A three-helix minibinder against a DUF433 domain-containing protein: design notes

The starting design was a 94-residue minibinder made of three helices. Its target was a DUF433 domain-containing protein from Uabimicrobium amorphum, and the stretch used may be only one domain of that protein. Both chains are numbered from their first residue.

Target sequence: MLATEYPHLTTKNGAIIIENTRFKVIDIVECYLAYGWSPDEIHRQYPFLTKSQICSAMAYYHDNEQKIHEQILADTEEIERRRKNSKQITRTELLARMKK

Starting design: SKLTKKEILLQKIEKLLIKLQPRLARLVRVSKSKKAKETIKEAKEFKKKFDKRFEEFKENLKKVDEEEIEEDVKLLEDVVDYVESKFLKFKKAN

Computed backbone of the complex, before any changes:
Amino acid sequence: MLATEYPHLTTKNGAIIIENTRFKVIDIVECYLAYGWSPDEIHRQYPFLTKSQICSAMAYYHDNEQKIHEQILADTEEIERRRKNSKQITRTELLARMKK
Amino acid sequence: SKLTKKEILLQKIEKLLIKLQPRLARLVRVSKSKKAKETIKEAKEFKKKFDKRFEEFKENLKKVDEEEIEEDVKLLEDVVDYVESKFLKFKKAN
């Protein structure tokens, strides 16, 4: 059995990441789902990632679509929990701080 | 291996910038309204500004004030929170 069925990928803190980067597979997948970016386009957006790394992440996604979609849903639920009782910064406040 | 405080803060900025792009992607997926498009455009401009500052910090880390990096971390956290809040608002409206 190959130790790295998906080259460039590893598990860290329960997430599947591109090894030696801070990119999760889910981060790449979300852009693919939103924009329809090809590996070429993802590479243009993130030149520090190789196409090999990107293609491995996409291969993992297509082999594990349901699992990854479940992780996206779980992450959405976590955002909902975290935001439920949090004060929301207003747009005006944010723009004022960004003018520095 | 030991990281300086500035290096730790820079890593935080990197994590936040990496997180921001898929959060924008979620917003794109949930709403096509004019208000959502304006939010996306505005947040993309914020991200561009921080992407540039991140590169400047990396190139000049010894000269950059630690407090300047700390402020950028907090501002980026607020931008991510803002985008998440808008995502939930637009998701709920759909």
């Amino acid at each position: 059995m190959l130790a790295t069925e998906y080259p460039h990928l590893t598990t860290k803190n329960g997430a599947i990441i591109i090894e030696n980067t801070r990119f999760k597979v889910i981060d790449i997948v979300e852009c693919y789902l939103a924009y329809g970016w090809s590996p070429d386009e993802i590479h243009r957006q993130y030149p520090f990632l190789t196409k090999s790394q990107i293609c491995s992440a996409m291969a993992y996604y297509h082999d594990n679509e349901q699992k990854i979609h479940e992780q996206i849903l779980a992450d959405t639920e976590e955002i909902e929990r975290r935001r439920k009782n949090s004060k929301q910064i207003t747009r005006t406040e944010l723009l004022a701080r960004m003018k520095k | 291996s030991k990281l300086t405080k500035k290096e730790i803060l820079l890593q935080k900025i990197e994590k936040l910038l990496i997180k921001l792009q898929p959060r924008l992607a979620r917003l794109v997926r949930v709403s096509k309204s004019k208000k959502a498009k304006e939010t996306i455009k505005e947040a993309k401009e914020f991200k561009k500004k921080f992407d540039k500052r991140f590169e400047e910090f990396k190139e000049n880390l010894k000269k950059v004030d630690e407090e300047e990096i700390e402020e950028d971390v907090k501002l980026l956290e607020d931008v991510v929170d803002y985008v998440e809040s808008k995502f939930l608002k637009f998701k709920k409206a759909n």

The binder's helix 1 lay along a target surface running from R22 and F23 through the helix that holds D27, E30, C31, L33, A34 and Y35. Arginines did much of the work there: the binder's R23 formed a salt bridge with the target's D75, and R26 formed salt bridges with E30 and D75. Alongside them, the small A25 sat on C31 and Y35. The binder's helices 2 and 3 covered the later part of the target, where acidic residues faced a basic patch (E42 on R91, D78 on R97, D81 on R83, E84 on R82) and greasy residues such as F46, V79 and Y82 rested on L94 and its neighbors.

Each variant below was compared with the template, meaning the best design so far, and replaced it only when predicted to bind better. The structures and the binding changes described here were all computed by a model; none of them was measured in an experiment.

The first variant carried K91Q, on helix 3. In the template, K91 rested on the target's T76 and formed a salt bridge with E80. Judged against the template, K91Q was predicted to confer no change in binding to the target. Q91 only grazed T76 and E80, and being uncharged it could not keep the salt bridge. That pairing probably contributed little at this edge of the interface. The template kept K91.

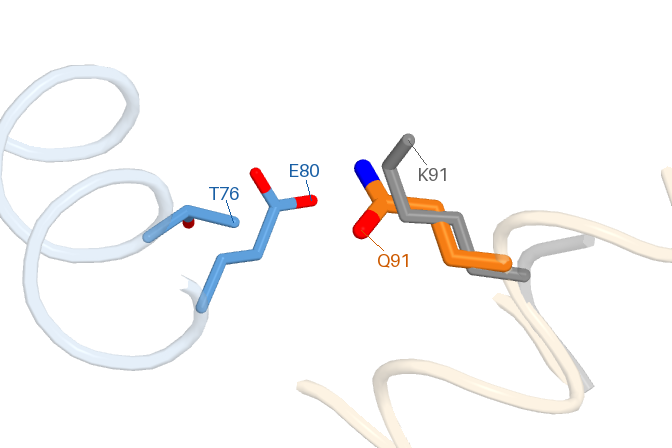
Close-up of K91Q, with the old side chain in gray, the new one in orange and the target's T76 and E80 in blue. The close-ups each come from a single predicted structure, whose polar contacts are dashed; the discussion ignores those that don't recur across predictions.

The next variant carried F87H, also on helix 3, where F87 packed against the target's T76. The F87H variant, modelled in complex with the target, was seemingly no different as a binder. H87 still packed on T76, and the binder's D81 gained a hydrogen bond from its backbone to R83, while D81 and L88 lost some of their packing on R83 and I79. Histidine is also a flat ring, which may be why it was tolerated. F87 stayed in the template.

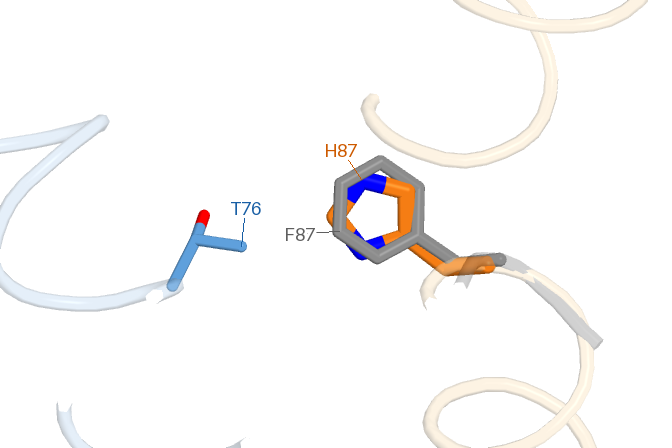
Close-up of F87H beside the target's T76.

Four mutations were then combined: R23K, R26W, E42D and Y82F. R23 formed a salt bridge with the target's D75 and packed on I79, close to the like-charged R82. R26 formed salt bridges with E30 and D75 and a hydrogen bond to T76. E42 paired with R91, and Y82 packed on R91 and L94. The model gave reason to expect that the four together made binding to the target much weaker. It found no dependable placement for the variant, so there were no new contacts to read. Of the four, R26W was the most drastic on paper, since an uncharged tryptophan cannot pair with E30 and D75, but the mutations were not separated. None was carried forward.

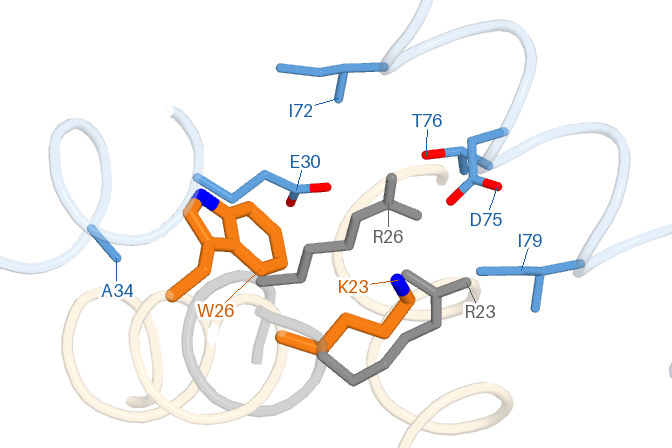
Close-up of R26W and R23K, laid onto the earlier design's pose, with the target's E30, A34, I72, D75, T76 and I79.

A25K and K49E came next. A25, on helix 1, packed on the target's C31 and Y35; K49, on helix 2, packed on M98 and made a hydrogen bond to its backbone. With A25K and K49E introduced, the predicted affinity of the binder for the target fell sharply. Again the model could not settle the binder in place. Lysine is far larger than alanine and may not have fitted against C31 and Y35, though K49E could have been at fault instead. The template was unchanged.

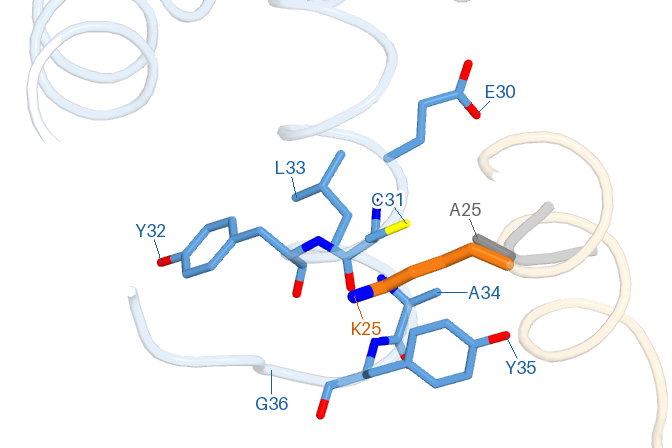
Close-up of A25K, laid onto the earlier design's pose, with the target's E30, C31, Y32, L33, A34, Y35 and G36.

Another variant joined I18N, E42V, V79W and E84A. I18 packed on the target's R22 and F23, E42 formed a salt bridge with R91, V79 packed on L94, and E84 packed on I79 and formed a salt bridge with R82. This combined change was predicted to hurt binding badly. No trustworthy arrangement of the complex emerged. E42V and E84A each removed a negative charge that faced a target arginine, which may have contributed, but the variant could not say which mutation mattered most. All four were dropped.

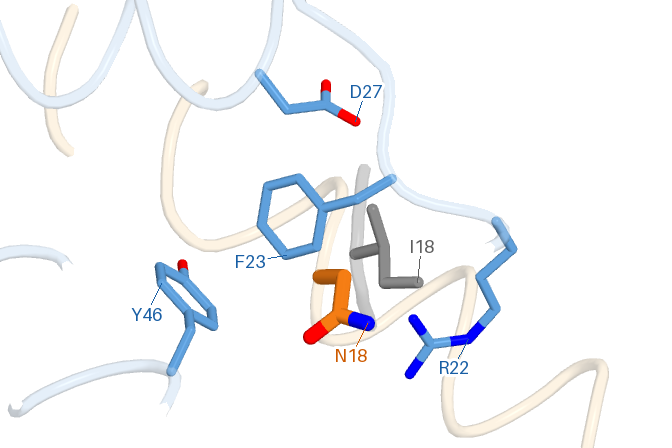
Close-up of I18N with the target's R22, F23, D27 and Y46.

L24I was tried alone. L24, on helix 1, made only slight contact with the target's Y35. Judged against the template, L24I was predicted to confer improved binding to the target. The contacts did not explain it: I24 touched Y35 as lightly as before, and the binder even lost the packing of I18 on R22 and of V79 on L94. L24I entered the template all the same.

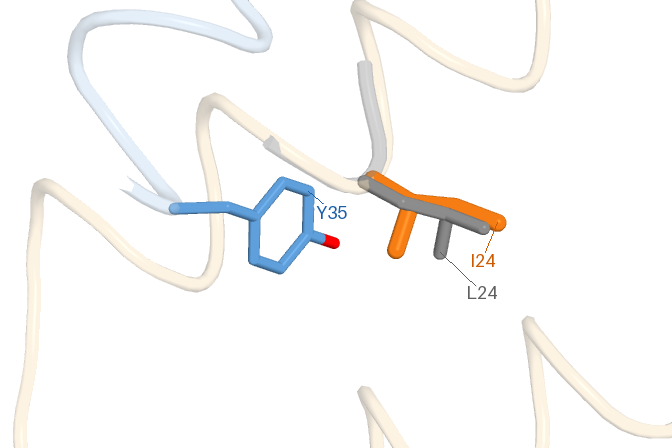
Close-up of L24I with the target's Y35.

Q11D and S85D were then introduced as a pair. Q11, near the start of helix 1, packed on the target's R22 and hydrogen-bonded to it; S85, on helix 3, hydrogen-bonded to Q88. The Q11D and S85D variant, modelled in complex with the target, was seemingly a much stronger binder. D11 formed a salt bridge with R22 and D85 formed one with R83, while the binder's Y82 also came to pack on T90. Placing negative charges against two target arginines is the likely reason, although the pair was not split. Both mutations joined L24I in the template.

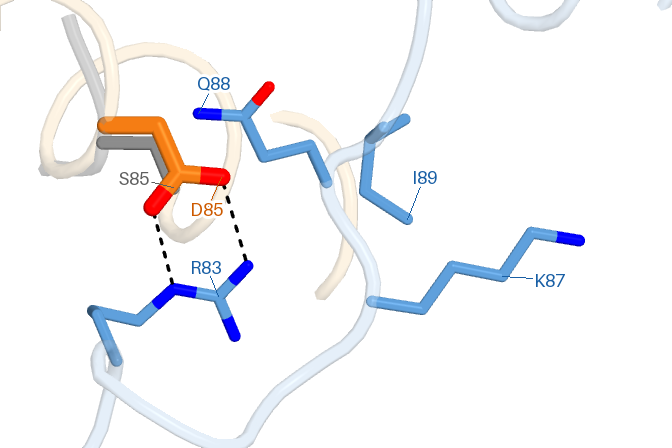
Close-up of S85D with the target's R83, K87, Q88 and I89.

The next variant altered charges at several positions: R29E, E42K, E84V and D85E. In the template, R29 formed a salt bridge with the target's E30 and packed on L33 and A34, E42 paired with R91, E84 paired with R82 and packed on I79, and D85 paired with R83. There was reason to expect, from the model, that this set made binding to the target much weaker. The complex could not be placed with any confidence. R29E and E42K would each set like charges against each other, a plausible cause, yet the four were tested only together. The template kept its original residues.

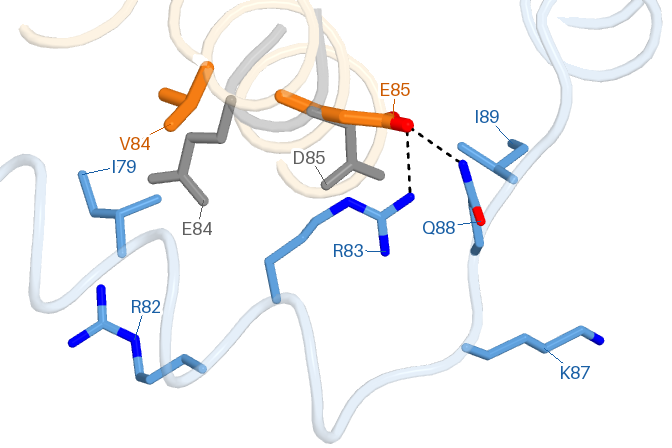
Close-up of D85E and E84V with the target's I79, R82, R83, K87, Q88 and I89.

R23Y, K44P, F46L and Y82E followed. R23 formed a salt bridge with the target's D75, K44 packed on Y35, F46 packed on L95 and M98, and Y82 packed on T90, R91 and L94. With these four introduced, the predicted affinity of the binder for the target dropped steeply, and the model gave no reliable pose. Proline tends to break helices, so K44P may have disturbed helix 2 itself, but the other three changes could equally have mattered. Nothing was carried forward.

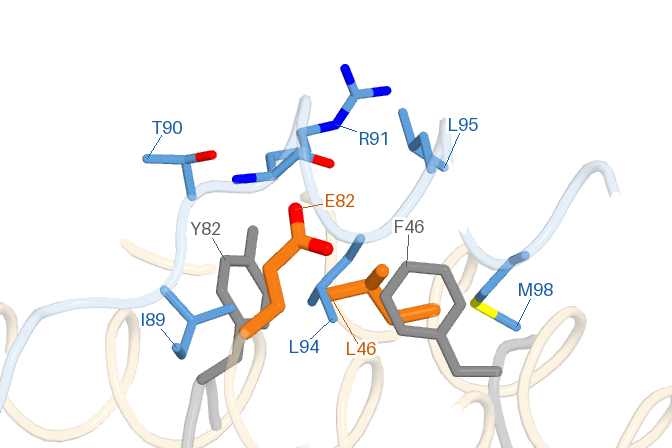
Close-up of Y82E and F46L, laid onto the earlier design's pose, with the target's I89, T90, R91, L94, L95 and M98.

A25Y tested position 25 by itself. In the template, A25 packed on the target's E30 and C31. The A25Y change was predicted to hurt binding badly, and the binder no longer had a settled position on the target. With a single mutation the loss can be assigned to this site, and the likely reason is size: tyrosine is much bulkier than the alanine it replaced. The template kept A25.

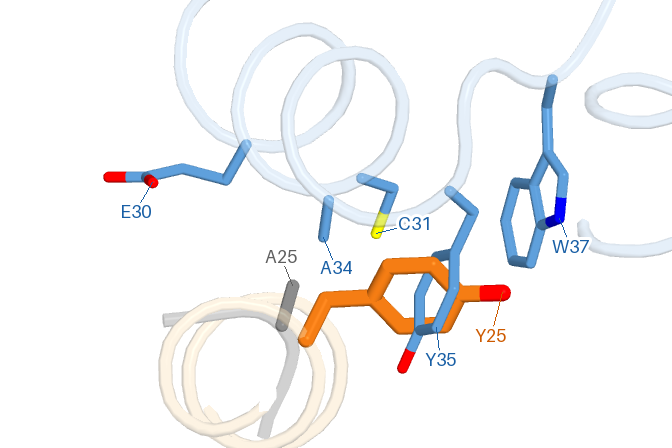
Close-up of A25Y, laid onto the earlier design's pose, with the target's E30, C31, A34, Y35 and W37.

V28I and L88S were combined next. V28, on helix 1, packed on the target's A34 and Y35; L88, on helix 3, packed on I79, E80 and R83. Judged against the template, V28I with L88S was predicted to confer greatly diminished binding to the target. No convincing complex was found. L88S exchanged a greasy side chain for a small polar one and so looks the likelier culprit, but V28I was never tested apart from it. Both were left out.

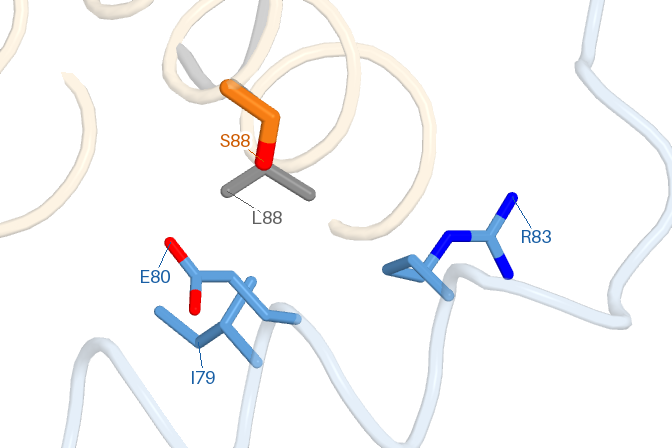
Close-up of L88S, laid onto the earlier design's pose, with the target's I79, E80 and R83.

P22K was made alone. P22, on helix 1, packed on the target's D27 and E30. The P22K variant, modelled in complex with the target, was seemingly no different as a binder. K22 kept that packing and added a salt bridge with D27, and the binder's E14 and I18 gained packing on R22 and D27. In exchange, A25 lost packing on E30 and R26 lost packing on D75, which may have cancelled the gain. P22 stayed in the template for the time being.

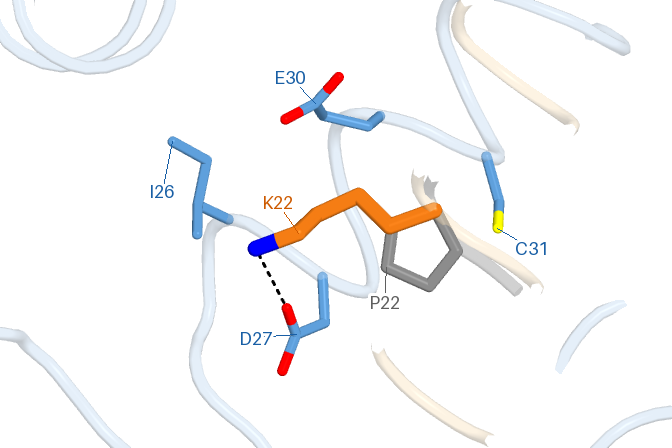
Close-up of P22K with the target's I26, D27, E30 and C31.

R29E returned, this time with E84Y. R29 formed a salt bridge with the target's E30 and packed on L33 and A34; E84 formed a salt bridge with R82 and packed on I79. The model gave reason to expect that this pair made binding to the target much weaker, and it offered no firm placement. Both mutations gave up a salt bridge, and R29E also put a negative charge near E30. Which of them did the damage was not resolved. The template was retained.

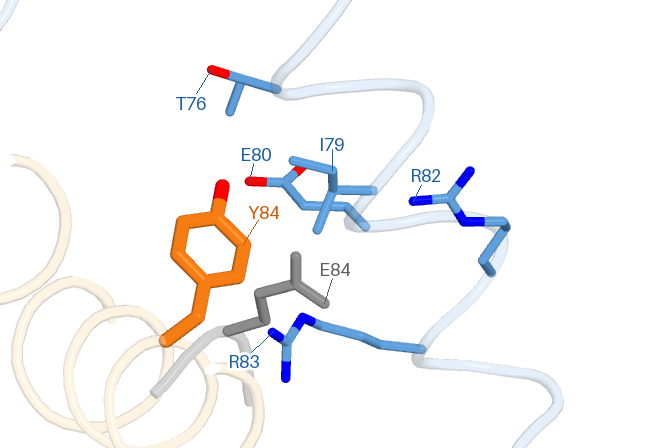
Close-up of E84Y with the target's T76, I79, E80, R82 and R83.

P22V was paired with D85I. P22 packed on the target's D27 and E30, and D85 formed a salt bridge with R83. With P22V and D85I introduced, the predicted affinity of the binder for the target fell. V22 packed on the same two residues, while I85 packed on Q88 and lost the salt bridge. The binder's R23 also lost its salt bridge with D75. Fewer charge pairs probably explain the decline, though the two mutations were not separated. Neither was kept.

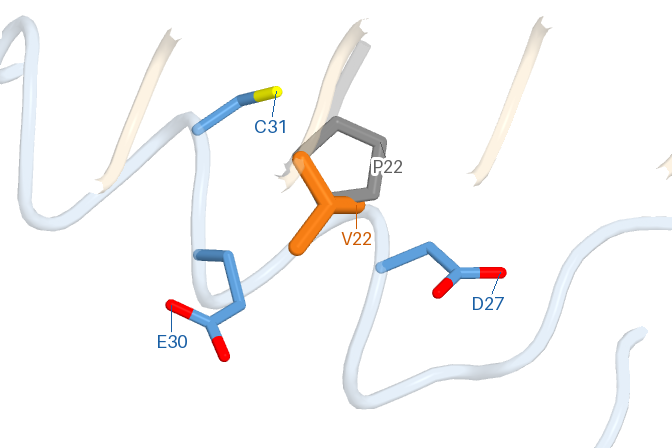
Close-up of P22V with the target's D27, E30 and C31.

I18Y and R23K were introduced together. I18 packed on the target's R22 and F23; R23 formed a salt bridge with D75 and packed on I79, near R82. The I18Y and R23K change was predicted to be neutral for binding. Y18 turned to Y46 and F48 instead, and K23 lost both the salt bridge and the packing on I79. New packing by the tyrosine and by the binder's A25 and F46 may have made up for those losses. The template kept I18 and R23.

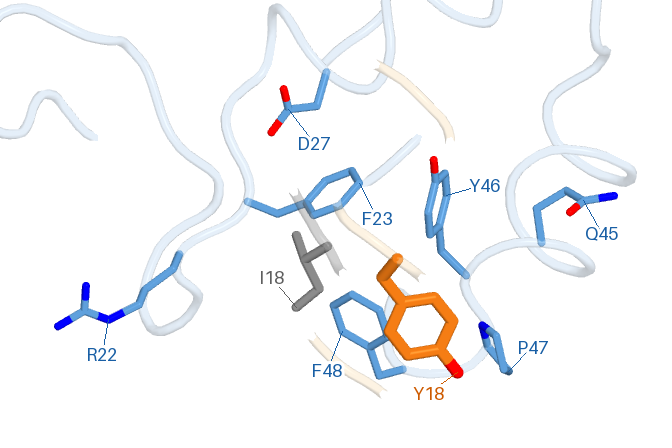
Close-up of I18Y with the target's R22, F23, D27, Q45, Y46, P47 and F48.

K74R was a small change on helix 3, where K74 made only marginal contact with the target's R97. Judged against the template, K74R was predicted to confer no change in binding to the target. R74 touched R97 just as lightly, and since the mutation preserved the positive charge, little difference would be expected. K74 remained.

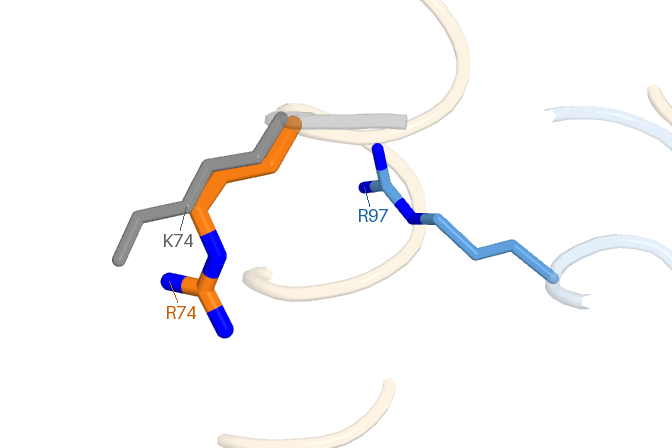
Close-up of K74R with the target's R97.

D11H and F87W were combined. D11 formed the salt bridge with the target's R22 gained earlier, and F87 packed on T76. The D11H and F87W variant, modelled in complex with the target, was seemingly a much weaker binder, with no pose the model could stand behind. Histidine is a poor substitute for aspartate opposite an arginine, but the larger tryptophan may have been to blame instead. The template kept D11 and F87.

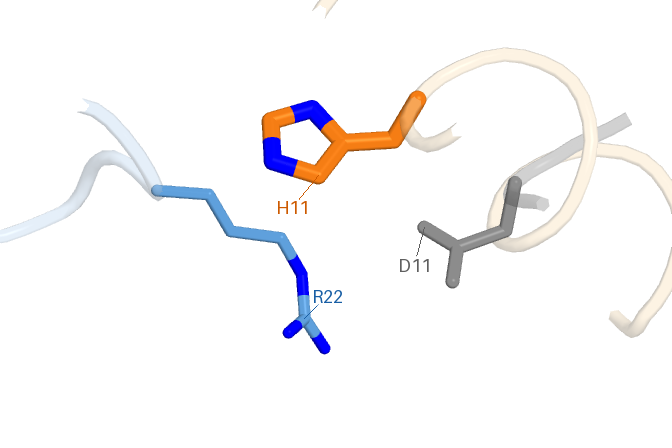
Close-up of D11H with the target's R22.

A further variant carried K15D, Q21M, P22K and L27I, all on helix 1. K15 packed on the target's R22 despite their like charges, Q21 packed on C31 and Y46, P22 packed on D27 and E30, and L27 had no steady contact with the target. There was reason to expect, from the model, that these four made binding to the target stronger. D15 formed a salt bridge with R22, M21 reached F23 and D27 as well as C31 and Y46, and K22 formed a salt bridge with D27. Some packing by the binder's A25 and R26 was lost. Better charge matching and a greasier residue 21 are the likely reasons; P22K had been neutral alone, and the other three were not isolated. All four entered the template.

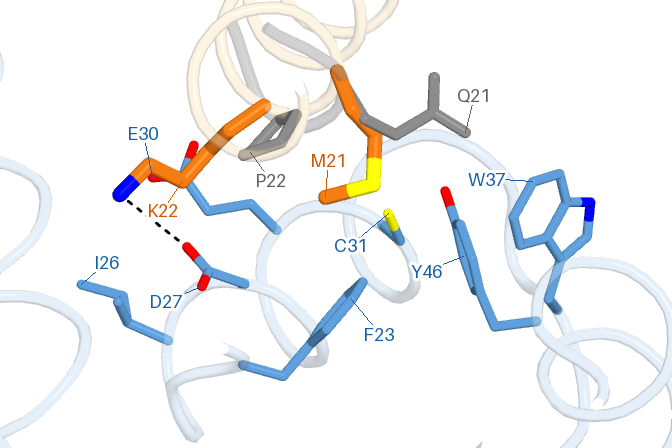
Close-up of Q21M and P22K with the target's F23, I26, D27, E30, C31, W37 and Y46.

That variant was the overall best, predicted to bind far better than the starting design. It combined L24I, Q11D, S85D, K15D, Q21M, P22K and L27I.

Final design: SKLTKKEILLDKIEDLLIKLMKRIARIVRVSKSKKAKETIKEAKEFKKKFDKRFEEFKENLKKVDEEEIEEDVKLLEDVVDYVEDKFLKFKKAN

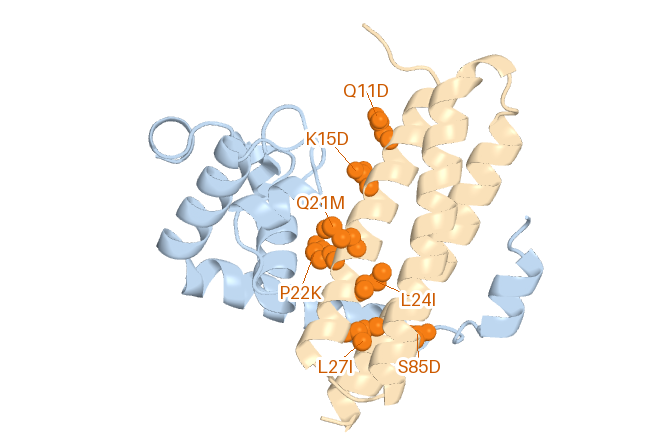
The whole final complex, with the target in pale blue, the binder in pale orange and the side chains that differ from the start as orange spheres.

Taken together, the predictions favor a binder that matches the target's charges region by region. Near the target's R22, they favor acidic residues at binder positions 11 and 15. Along the target's D27, E30 and D75, they favor basic residues at 22, 23, 26 and 29, although lysine at 22 made no difference alone and lysine at 23 was tolerated alongside I18Y. Facing the target's basic patch (R82, R83, R91 and R97), they favor acids at 42, 78, 81, 84 and 85. Every variant that changed E42 or E84 was predicted to be much weaker, but always with other mutations present, and 78 and 81 were never varied.

Between the charges, the interface appears to want greasy side chains: methionine at 21 against F23, C31 and Y46, phenylalanine at 46 against L95 and M98, and leucine at 88 against I79. Position 25 should stay small, the clearest warning of the series, because A25Y failed in the model without any other mutation. Positions 74 and 91 look forgiving, as does 87 toward histidine. The main things to avoid are bulk at 25, acids facing E30, and the loss of acids facing the arginines. The benefit of L24I remains unexplained by its contacts.